# A nanobody against the immunity protein CdiI

The target is CdiI, a ribonuclease toxin immunity protein from Roseateles chitosanitabidus, and the binder is a 115-residue nanobody.

Target sequence: MQIFPNVDSRVDEDWIVKEFFNYISEEDFVGCLSSIVNRDGCVLDEEYCLFPDLSPDGDFVGVKVGTFGNERIYSEAEFLVFLRAACGRYSEKHPEATVVISGLLSSMPWDASPGGLRSSCEF

Starting nanobody: EVQLVESGGGLVQTGDSLRLSCAASGSNVGDNSVAWFRQAPGKQRELVARVTRQGGLIYADFAKVRFTISRDTAKQTVYLQMSSLRPEDTAVYYCAVSVRRVQYWGQGTQVTVSS

Here is the predicted structure of the unmutated complex.
């Protein structure tokens, strides 16, 4: 069962990142998650998640996700929304992985906290 | 050995519907990405639609409204439902299966749409 059901490029602007997480959930979710949280990226068959830190051409900002020659660059904040959703849904289907996943997420060296908005600034 | 056989092509009129079938053997269509491509005379082969291994649906812009890809894993068959056909849809339509990074192709089925 897919962790993001009903992926369809005709109606879902986020279909690329959802397809990526659906794929790794059936292949090697925890291994790929480990590489992602360390910003090493993950490449499996036609699916990939790349960071500019280790890309030879490092000419983008954010997280590049691709499948079958289609790619989209997400901001880190957008990507983290999908990453956390994928982890939650995967843990529901694989409770035995919950502790490992929680550990990986808590150890992330990068965090796109919004910041600033709680400073009570007026418009 | 992976084998793909397309069928359902033919000569039709503008506005007609047509359903193409792709019978697969030697590979499980439920475990692999399956796609329809087309090639018109003098043009490059182009994607029409794909069902990814995980069931995601990918459509070319020209196909998003008028075409629907589906698969039947029990019959090991992939379908392309085409509606509101136009003369510019005239092409040889190919079924393809991607097993990891290797693509296998059928022989193609001709679709000809007359004015």
């Amino acid at each position: 069962m897919q962790i993001f059901p009903n992926v369809d490029s005709r109606v879902d602007e986020d279909w690329i990142v959802k397809e990526f997480f659906n794929y790794i959930s059936e292949e090697d979710f925890v291994g790929c998650l480990s590489s992602i949280v360390n910003r090493d990226g993950c490449v499996l068959d036609e699916e990939y998640c790349l960071f500019p830190d280790l890309s030879p051409d490092g000419d983008f900002v954010g997280v590049k996700v691709g499948t079958f020659g289609n790619e989209r660059i997400y901001s880190e904040a957008e990507f983290l929304v999908f990453l956390r959703a994928a982890c939650g849904r995967y843990s529901e289907k694989h409770p035995e992985a919950t502790v490992v996943i929680s550990g990986l997420l808590s150890s992330m060296p990068w965090d796109a906290s919004p910041g600033g908005l709680r400073s009570s600034c007026e418009f | 050995e992976v084998q793909l056989v397309e069928s359902g092509g033919g000569l039709v009129q503008t506005g007609d519907s047509l359903r193409l079938s792709c019978a697969a053997s030697g590979s499980n269509v439920g475990d692999n990405s399956v796609a329809w491509f087309r090639q018109a005379p003098g043009k490059q082969r182009e994607l029409v639609a794909r069902v990814t291994r995980q069931g995601g649906l990918i459509y070319a812009d020209f196909a998003k409204v008028r075409f629907t890809i589906s698969r039947d894993t029990a019959k090991q068959t992939v379908y392309l439902q085409m509606s509101s056909l136009r003369p510019e849809d005239t092409a040889v339509y190919y079924c393809a299966v991607s097993v990891r990074r290797v693509q296998y192709w059928g022989q193609g089925t001709q679709v000809t749409v007359s004015s």

The target's site combines helical residues (W15, E19, N22, Y23, E26, E27), loop residues (Q2, V7 to R10, D45, E46, F68) and N70 on a strand. Numbering runs sequentially along each chain, without an antibody scheme.

Every structure and outcome here is a computer prediction, untested by experiment. Each design makes one or two swaps in the parent, the best nanobody so far, and is compared with it.

## CDR2 and its surroundings

Q: The nanobody's L57, in CDR2, lies against the target's D8 and forms backbone hydrogen bonds with V7 and S9. Is any binding benefit predicted from L57Y?

A: None. It is a predicted liability, and the complex has no reliable pose. Tyrosine offers the same backbone groups, but its ring may be hard to fit while they stay aligned with the target.

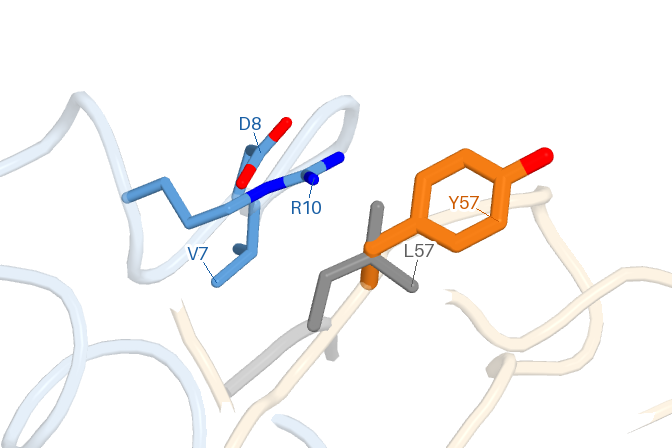
L57Y near the target's V7, D8 and R10, with the old side chain gray, the new one orange and target residues blue. In every panel, a dashed line is a polar contact in that particular model; the description keeps to bonds found in a majority of the models.

Q: The nanobody's Q54 hydrogen-bonds to the target's Q2 and touches N22, Y23 and E26, while its I58 rests on the target's W15. Does Q54E with I58V damage the interface?

A: Yes, predicted binding suffers badly, and the pose becomes uncertain. A negative charge beside the target's E26 is a plausible cause, although this design cannot separate the swaps.

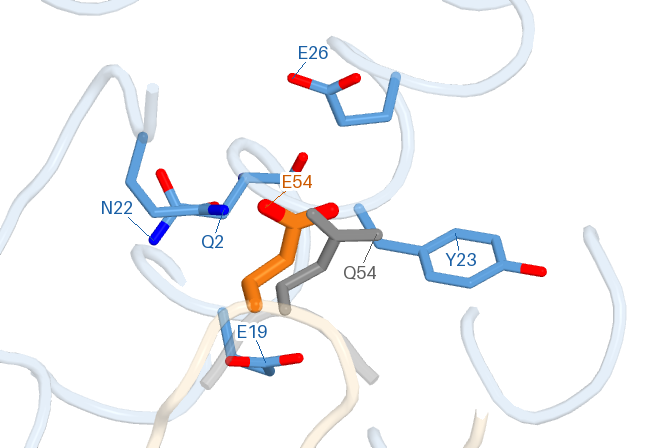
Q54E, laid onto the parent's pose, with the target's Q2, E19, N22, Y23 and E26.

Q: The nanobody's G56 only grazes the target's V7 and E19, and its S98, in CDR3, only grazes F68. Is G56A with S98T expected to be at least as good as the parent?

A: Yes, it is predicted to surpass the parent, and both swaps carry forward. A56 now sits against V7 and E19, while T98 remains marginal at F68. The nanobody's Q54 loses a backbone hydrogen bond to the target's Q2 and its packing against E26. The added methyl at 56 may fill a small gap, but neither swap can be credited alone.

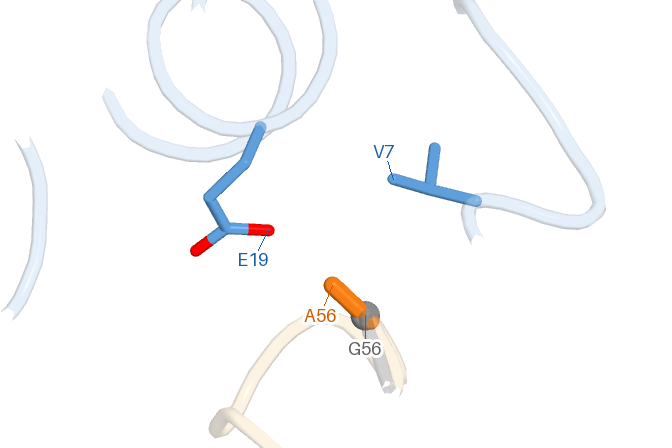
G56A beside the target's V7 and E19.

Q: The nanobody's I58 leans on the target's W15. Should I58L go into an affinity-maturation round?

A: No; it is predicted to undermine binding severely, leaving no dependable pose. Leucine is as large and greasy as isoleucine but branches farther from the backbone, so shape probably matters here.

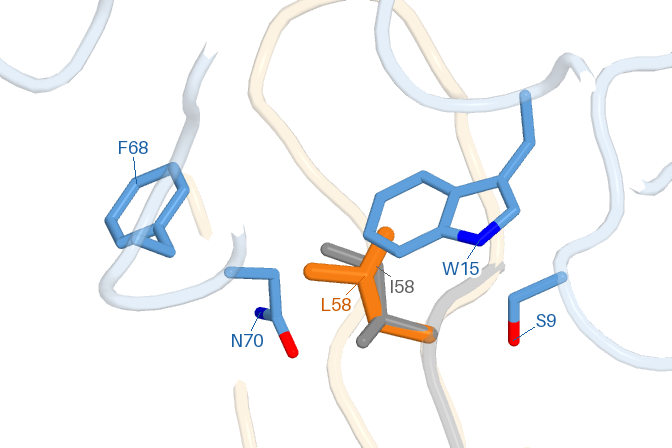
I58L with the target's S9, W15, F68 and N70.

## Around the target's F68 and V7 to S9

Q: The nanobody's S33, in CDR1, and R50, in CDR2, both touch the target's F68. How does S33G with R50T bind compared with the parent?

A: Far more weakly, by prediction, and with no settled pose. Both swaps shorten side chains, which may leave the F68 ring poorly covered. Their separate costs are unknown.

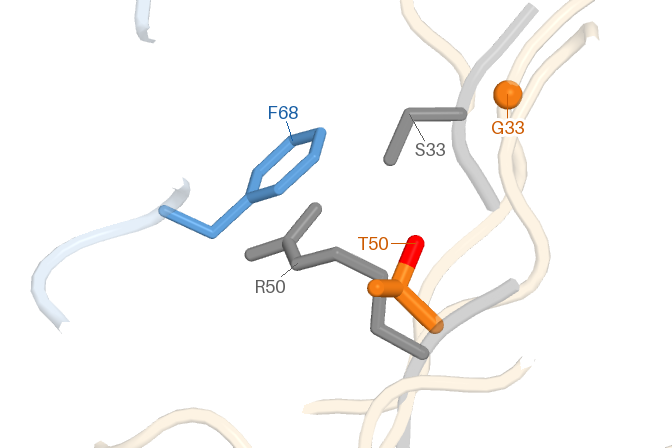
R50T and S33G beside the target's F68.

Q: The nanobody's R53 makes a salt bridge with the target's E27, and its L57 runs along V7, D8 and S9. Would ordering R53L with L57S give me a better binder?

A: No, a much worse one is expected, and its placement is uncertain. Leucine cannot form the salt bridge, and serine offers D8 less surface to rest on. Either loss could be responsible.

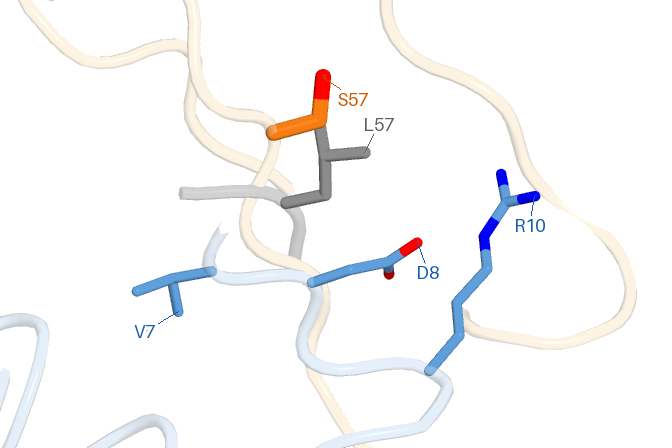
L57S with the target's V7, D8 and R10.

Q: The nanobody's L57 touches the target's D8 and bonds to V7 and S9 through its backbone. Any predicted benefit from L57I?

A: None. It is a large predicted liability, without a trustworthy pose. Isoleucine normally suits extended backbone pairing, so those bonds do not explain the result. Together with L57Y, it suggests that leucine's particular shape fits here.

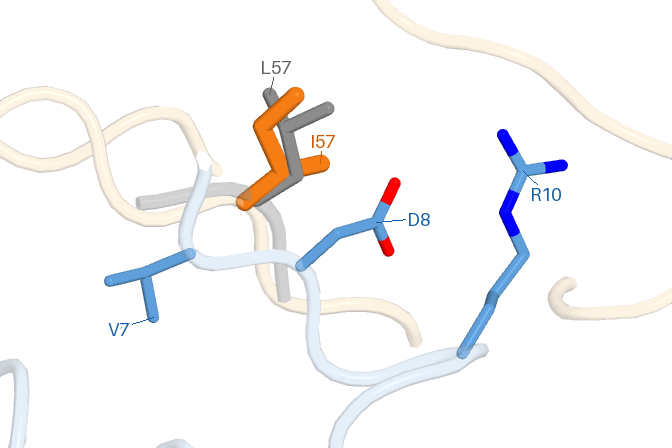
L57I with the target's V7, D8 and R10.

## The V7–E19 gap and the CDR3 side

Q: The nanobody's A56 nestles against the target's V7 and E19. Can you tell me whether A56F damages the interface?

A: It does: modelled binding suffers greatly, and no convincing pose emerges. A space that holds a methyl group is probably too tight for a phenyl ring.

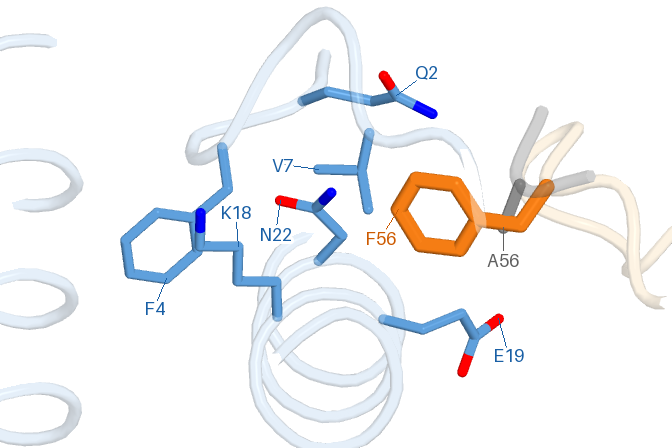
A56F amid the target's Q2, F4, V7, K18, E19 and N22.

Q: The nanobody's A56 meets the target's V7 and E19, and its R101, in CDR3, lies against D45. Does A56G with R101K at least match the parent?

A: No, predicted binding falls far short, and the pose is unresolved. Glycine gives up the methyl, while lysine keeps the charge but lacks arginine's broad, flat tip. The starting design docks with G56, which casts some suspicion on R101K without isolating it.

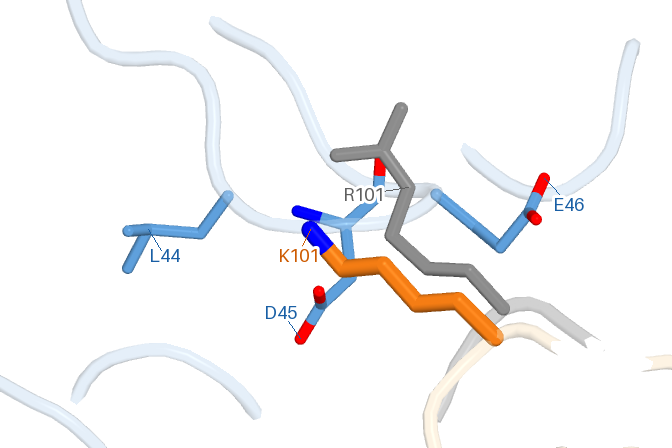
R101K, laid onto the parent's pose, with the target's L44, D45 and E46.

Q: The nanobody's T98 just brushes the target's F68. Does T98F belong in an affinity-maturation round?

A: No; it is computed to weaken binding sharply, with no reliable pose. Rings can stack, but this one may crowd the interface or reshape CDR3. A faint contact need not mean spare room.

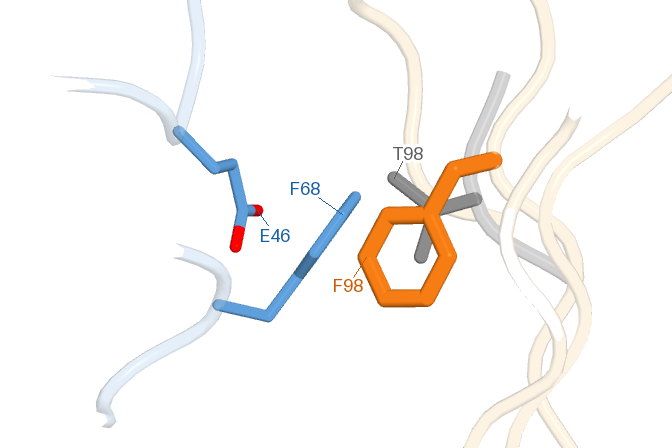
T98F near the target's E46 and F68.

## The helical face, from W15 to E27

Q: In the parent, the nanobody's Q54 touches the target's Q2, N22 and Y23 and hydrogen-bonds to E26. How does Q54A bind by comparison?

A: It is predicted to bind more tightly and becomes the parent. A54 still meets N22 and Y23, and a hydrogen bond to Q2 forms through backbone, while the E26 bond is gone. A small side chain may let the loop settle without having to order and bury a long polar one.

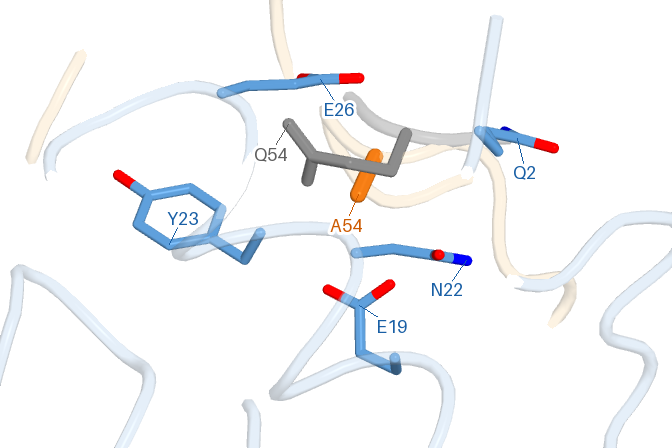
Q54A with the target's Q2, E19, N22, Y23 and E26.

Q: The nanobody's I58 still rests on the target's W15. Would ordering I58V alone give me a better binder?

A: No, an equivalent one is predicted, so the parent keeps I58. V58 holds the W15 contact, though the nanobody's T52 loses touch with the target's F68. Valine branches next to the backbone as isoleucine does, which may be what counts. This also points toward Q54E in the earlier pair, although the parent has since changed.

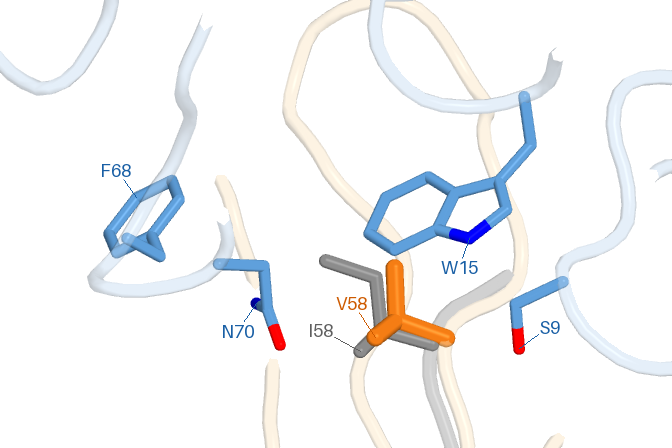
I58V with the target's S9, W15, F68 and N70.

Q: The nanobody's R53 lies against the target's Y23 and forms a salt bridge with E27. Is there any binding benefit from R53D?

A: None; it is a predicted liability. D53 still touches Y23, but the salt bridge is lost. Putting a negative charge near E27 probably turns attraction into repulsion.

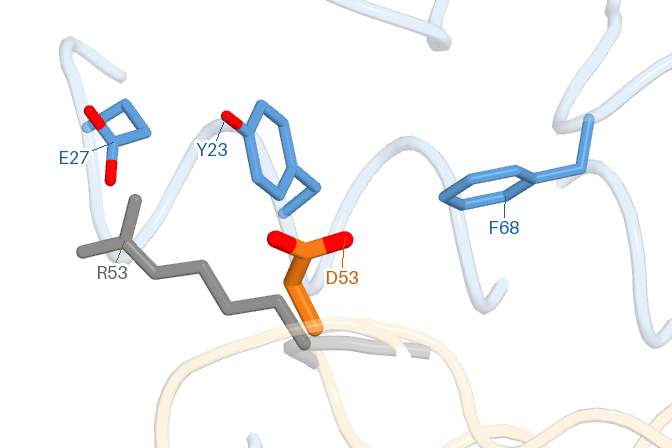
R53D with the target's Y23, E27 and F68.

Q: The nanobody's I58 contacts the target's W15, and its R101 contacts D45. Does I58P with R101K harm the interface?

A: Yes, binding is expected to suffer heavily, and the pose is unreliable. Proline may distort the backbone between the nanobody's L57 and Y59, both hydrogen-bonded to the target's S9. R101K again has a companion swap, so its share is unknown.

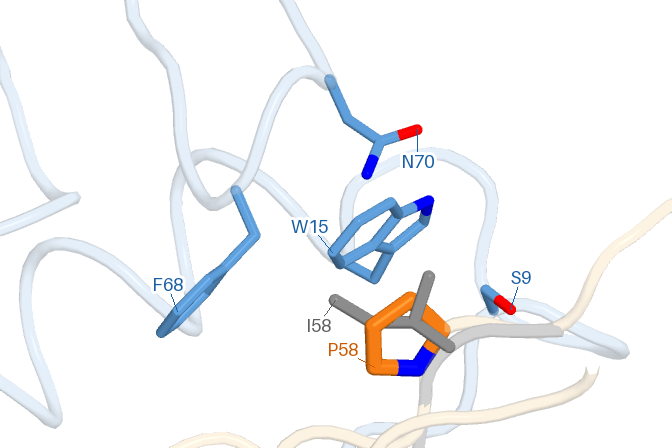
I58P with the target's S9, W15, F68 and N70.

Q: With A54 now in the parent, the nanobody's I58 remains against the target's W15. Does I58L clear the bar this parent sets?

A: No, its predicted binding falls far short. This time L58 is modelled touching W15, so the contacts do not explain the drop. The pattern across leucine, valine and isoleucine suggests a preference for branching at the first side-chain carbon.

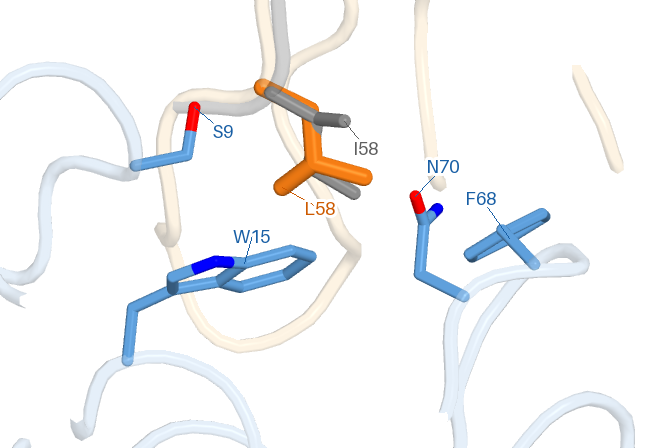
I58L in the A54 parent, with the target's S9, W15, F68 and N70.

## The acidic patch and the N-terminal segment

Q: The nanobody's R100, in CDR3, forms salt bridges with the target's E27 and D45. Should R100V go forward for affinity maturation?

A: No; it is predicted to undermine binding. V100 makes no lasting contact with the target. Short and uncharged, it presumably can neither reach nor complement these acidic groups.

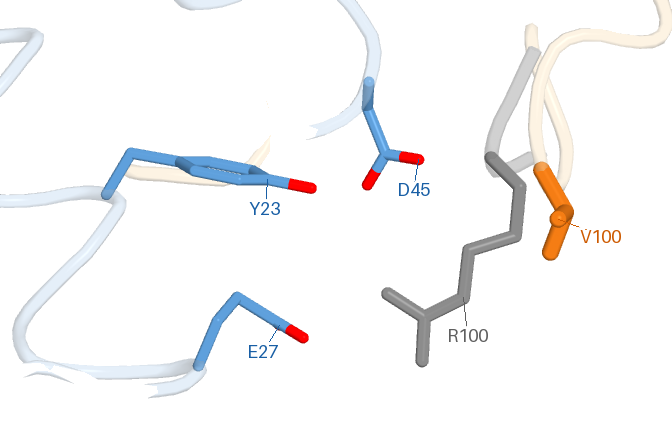
R100V with the target's Y23, E27 and D45.

Q: The nanobody's A56 sits against the target's V7 and E19. How does A56W bind compared with the parent?

A: Much more weakly, according to the prediction, and no firm pose is found. As with phenylalanine, the likely trouble is bulk that pushes CDR2 off the target.

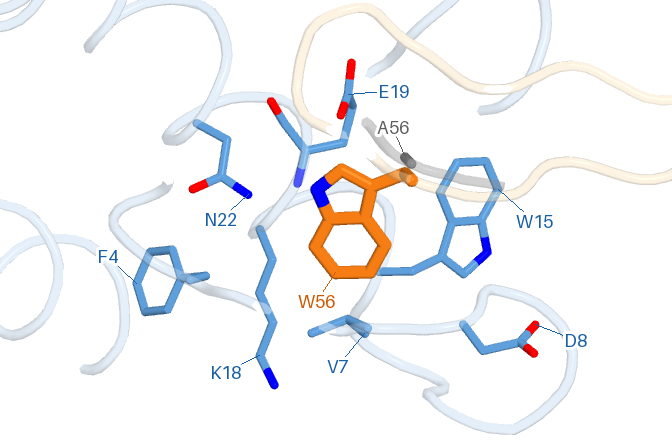
A56W amid the target's F4, V7, D8, W15, K18, E19 and N22.

Q: The nanobody's G55 only skims the target's Q2, V7 and E19. Would ordering G55K get me a better binder?

A: Yes, a better one is predicted, and it becomes the parent. K55 lies against Q2, adding side-chain contact that glycine cannot offer. Its positive charge may also suit this acidic target, though it forms no salt bridge.

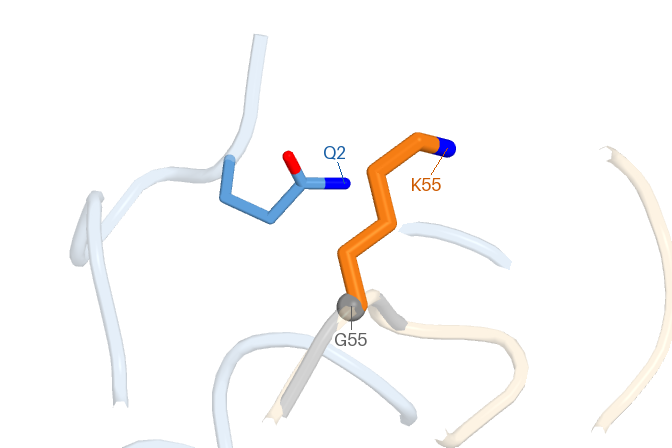
G55K beside the target's Q2.

Q: Next to K55, the nanobody's A56 still touches the target's V7 and E19. Any binding benefit from A56W in this parent?

A: None. It is again a large predicted liability with an uncertain pose. The neighbouring lysine apparently opens no room for an indole ring.

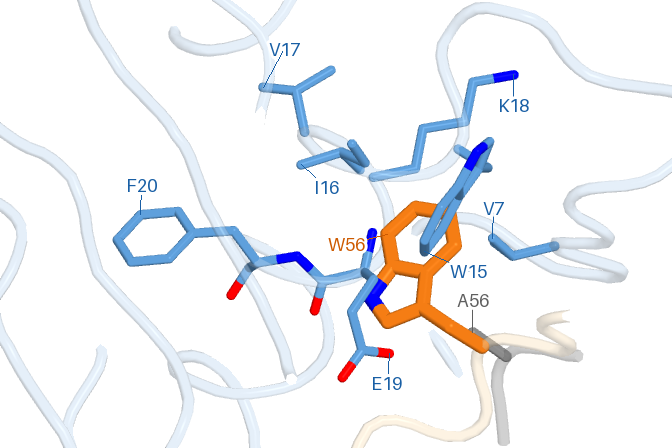
A56W, laid onto the parent's pose, with the target's V7 and W15 through F20.

## What this target wants

The best design carries Q54A, G55K, G56A and S98T. It is predicted to bind far better than the start, with a confidently modelled interface.

Final nanobody: EVQLVESGGGLVQTGDSLRLSCAASGSNVGDNSVAWFRQAPGKQRELVARVTRAKALIYADFAKVRFTISRDTAKQTVYLQMSSLRPEDTAVYYCAVTVRRVQYWGQGTQVTVSS

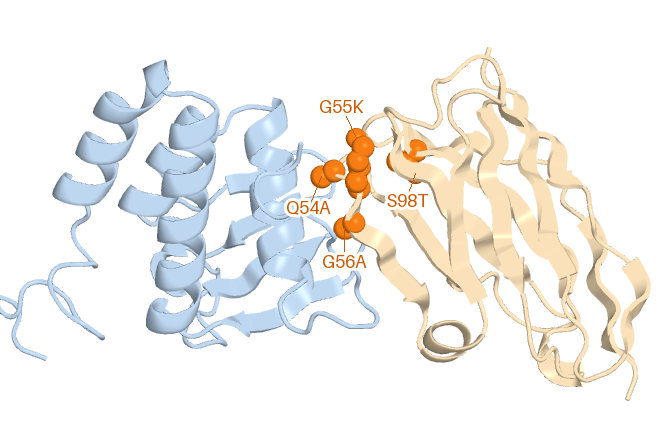
The whole final complex, with the target pale blue, the nanobody pale orange and side chains that differ from the start as orange spheres.

The predictions favor an interface carried by CDR2. Its L57 and Y59 hold the target's V7 to R10 stretch, helped by framework K64 against R10. Its T52 hydrogen-bonds to the target's E19 and joins R50 against F68.

The favored nanobody side chains are alanine at 54 against the target's N22 and Y23, lysine at 55 against Q2, a small residue at 56 against V7 and E19, leucine at 57, and isoleucine or valine at 58 against W15. Arginines at 53 and 100 complement the target's E27 and D45. R101 also meets D45 and is prudent to keep, although it is never swapped alone.

In the nanobody, the predictions argue against aromatic rings at 56, 57 and 98, an acid at 53 and probably 54, and valine at 100. Even exchanging leucine and isoleucine at 57 or 58 carries a large predicted cost.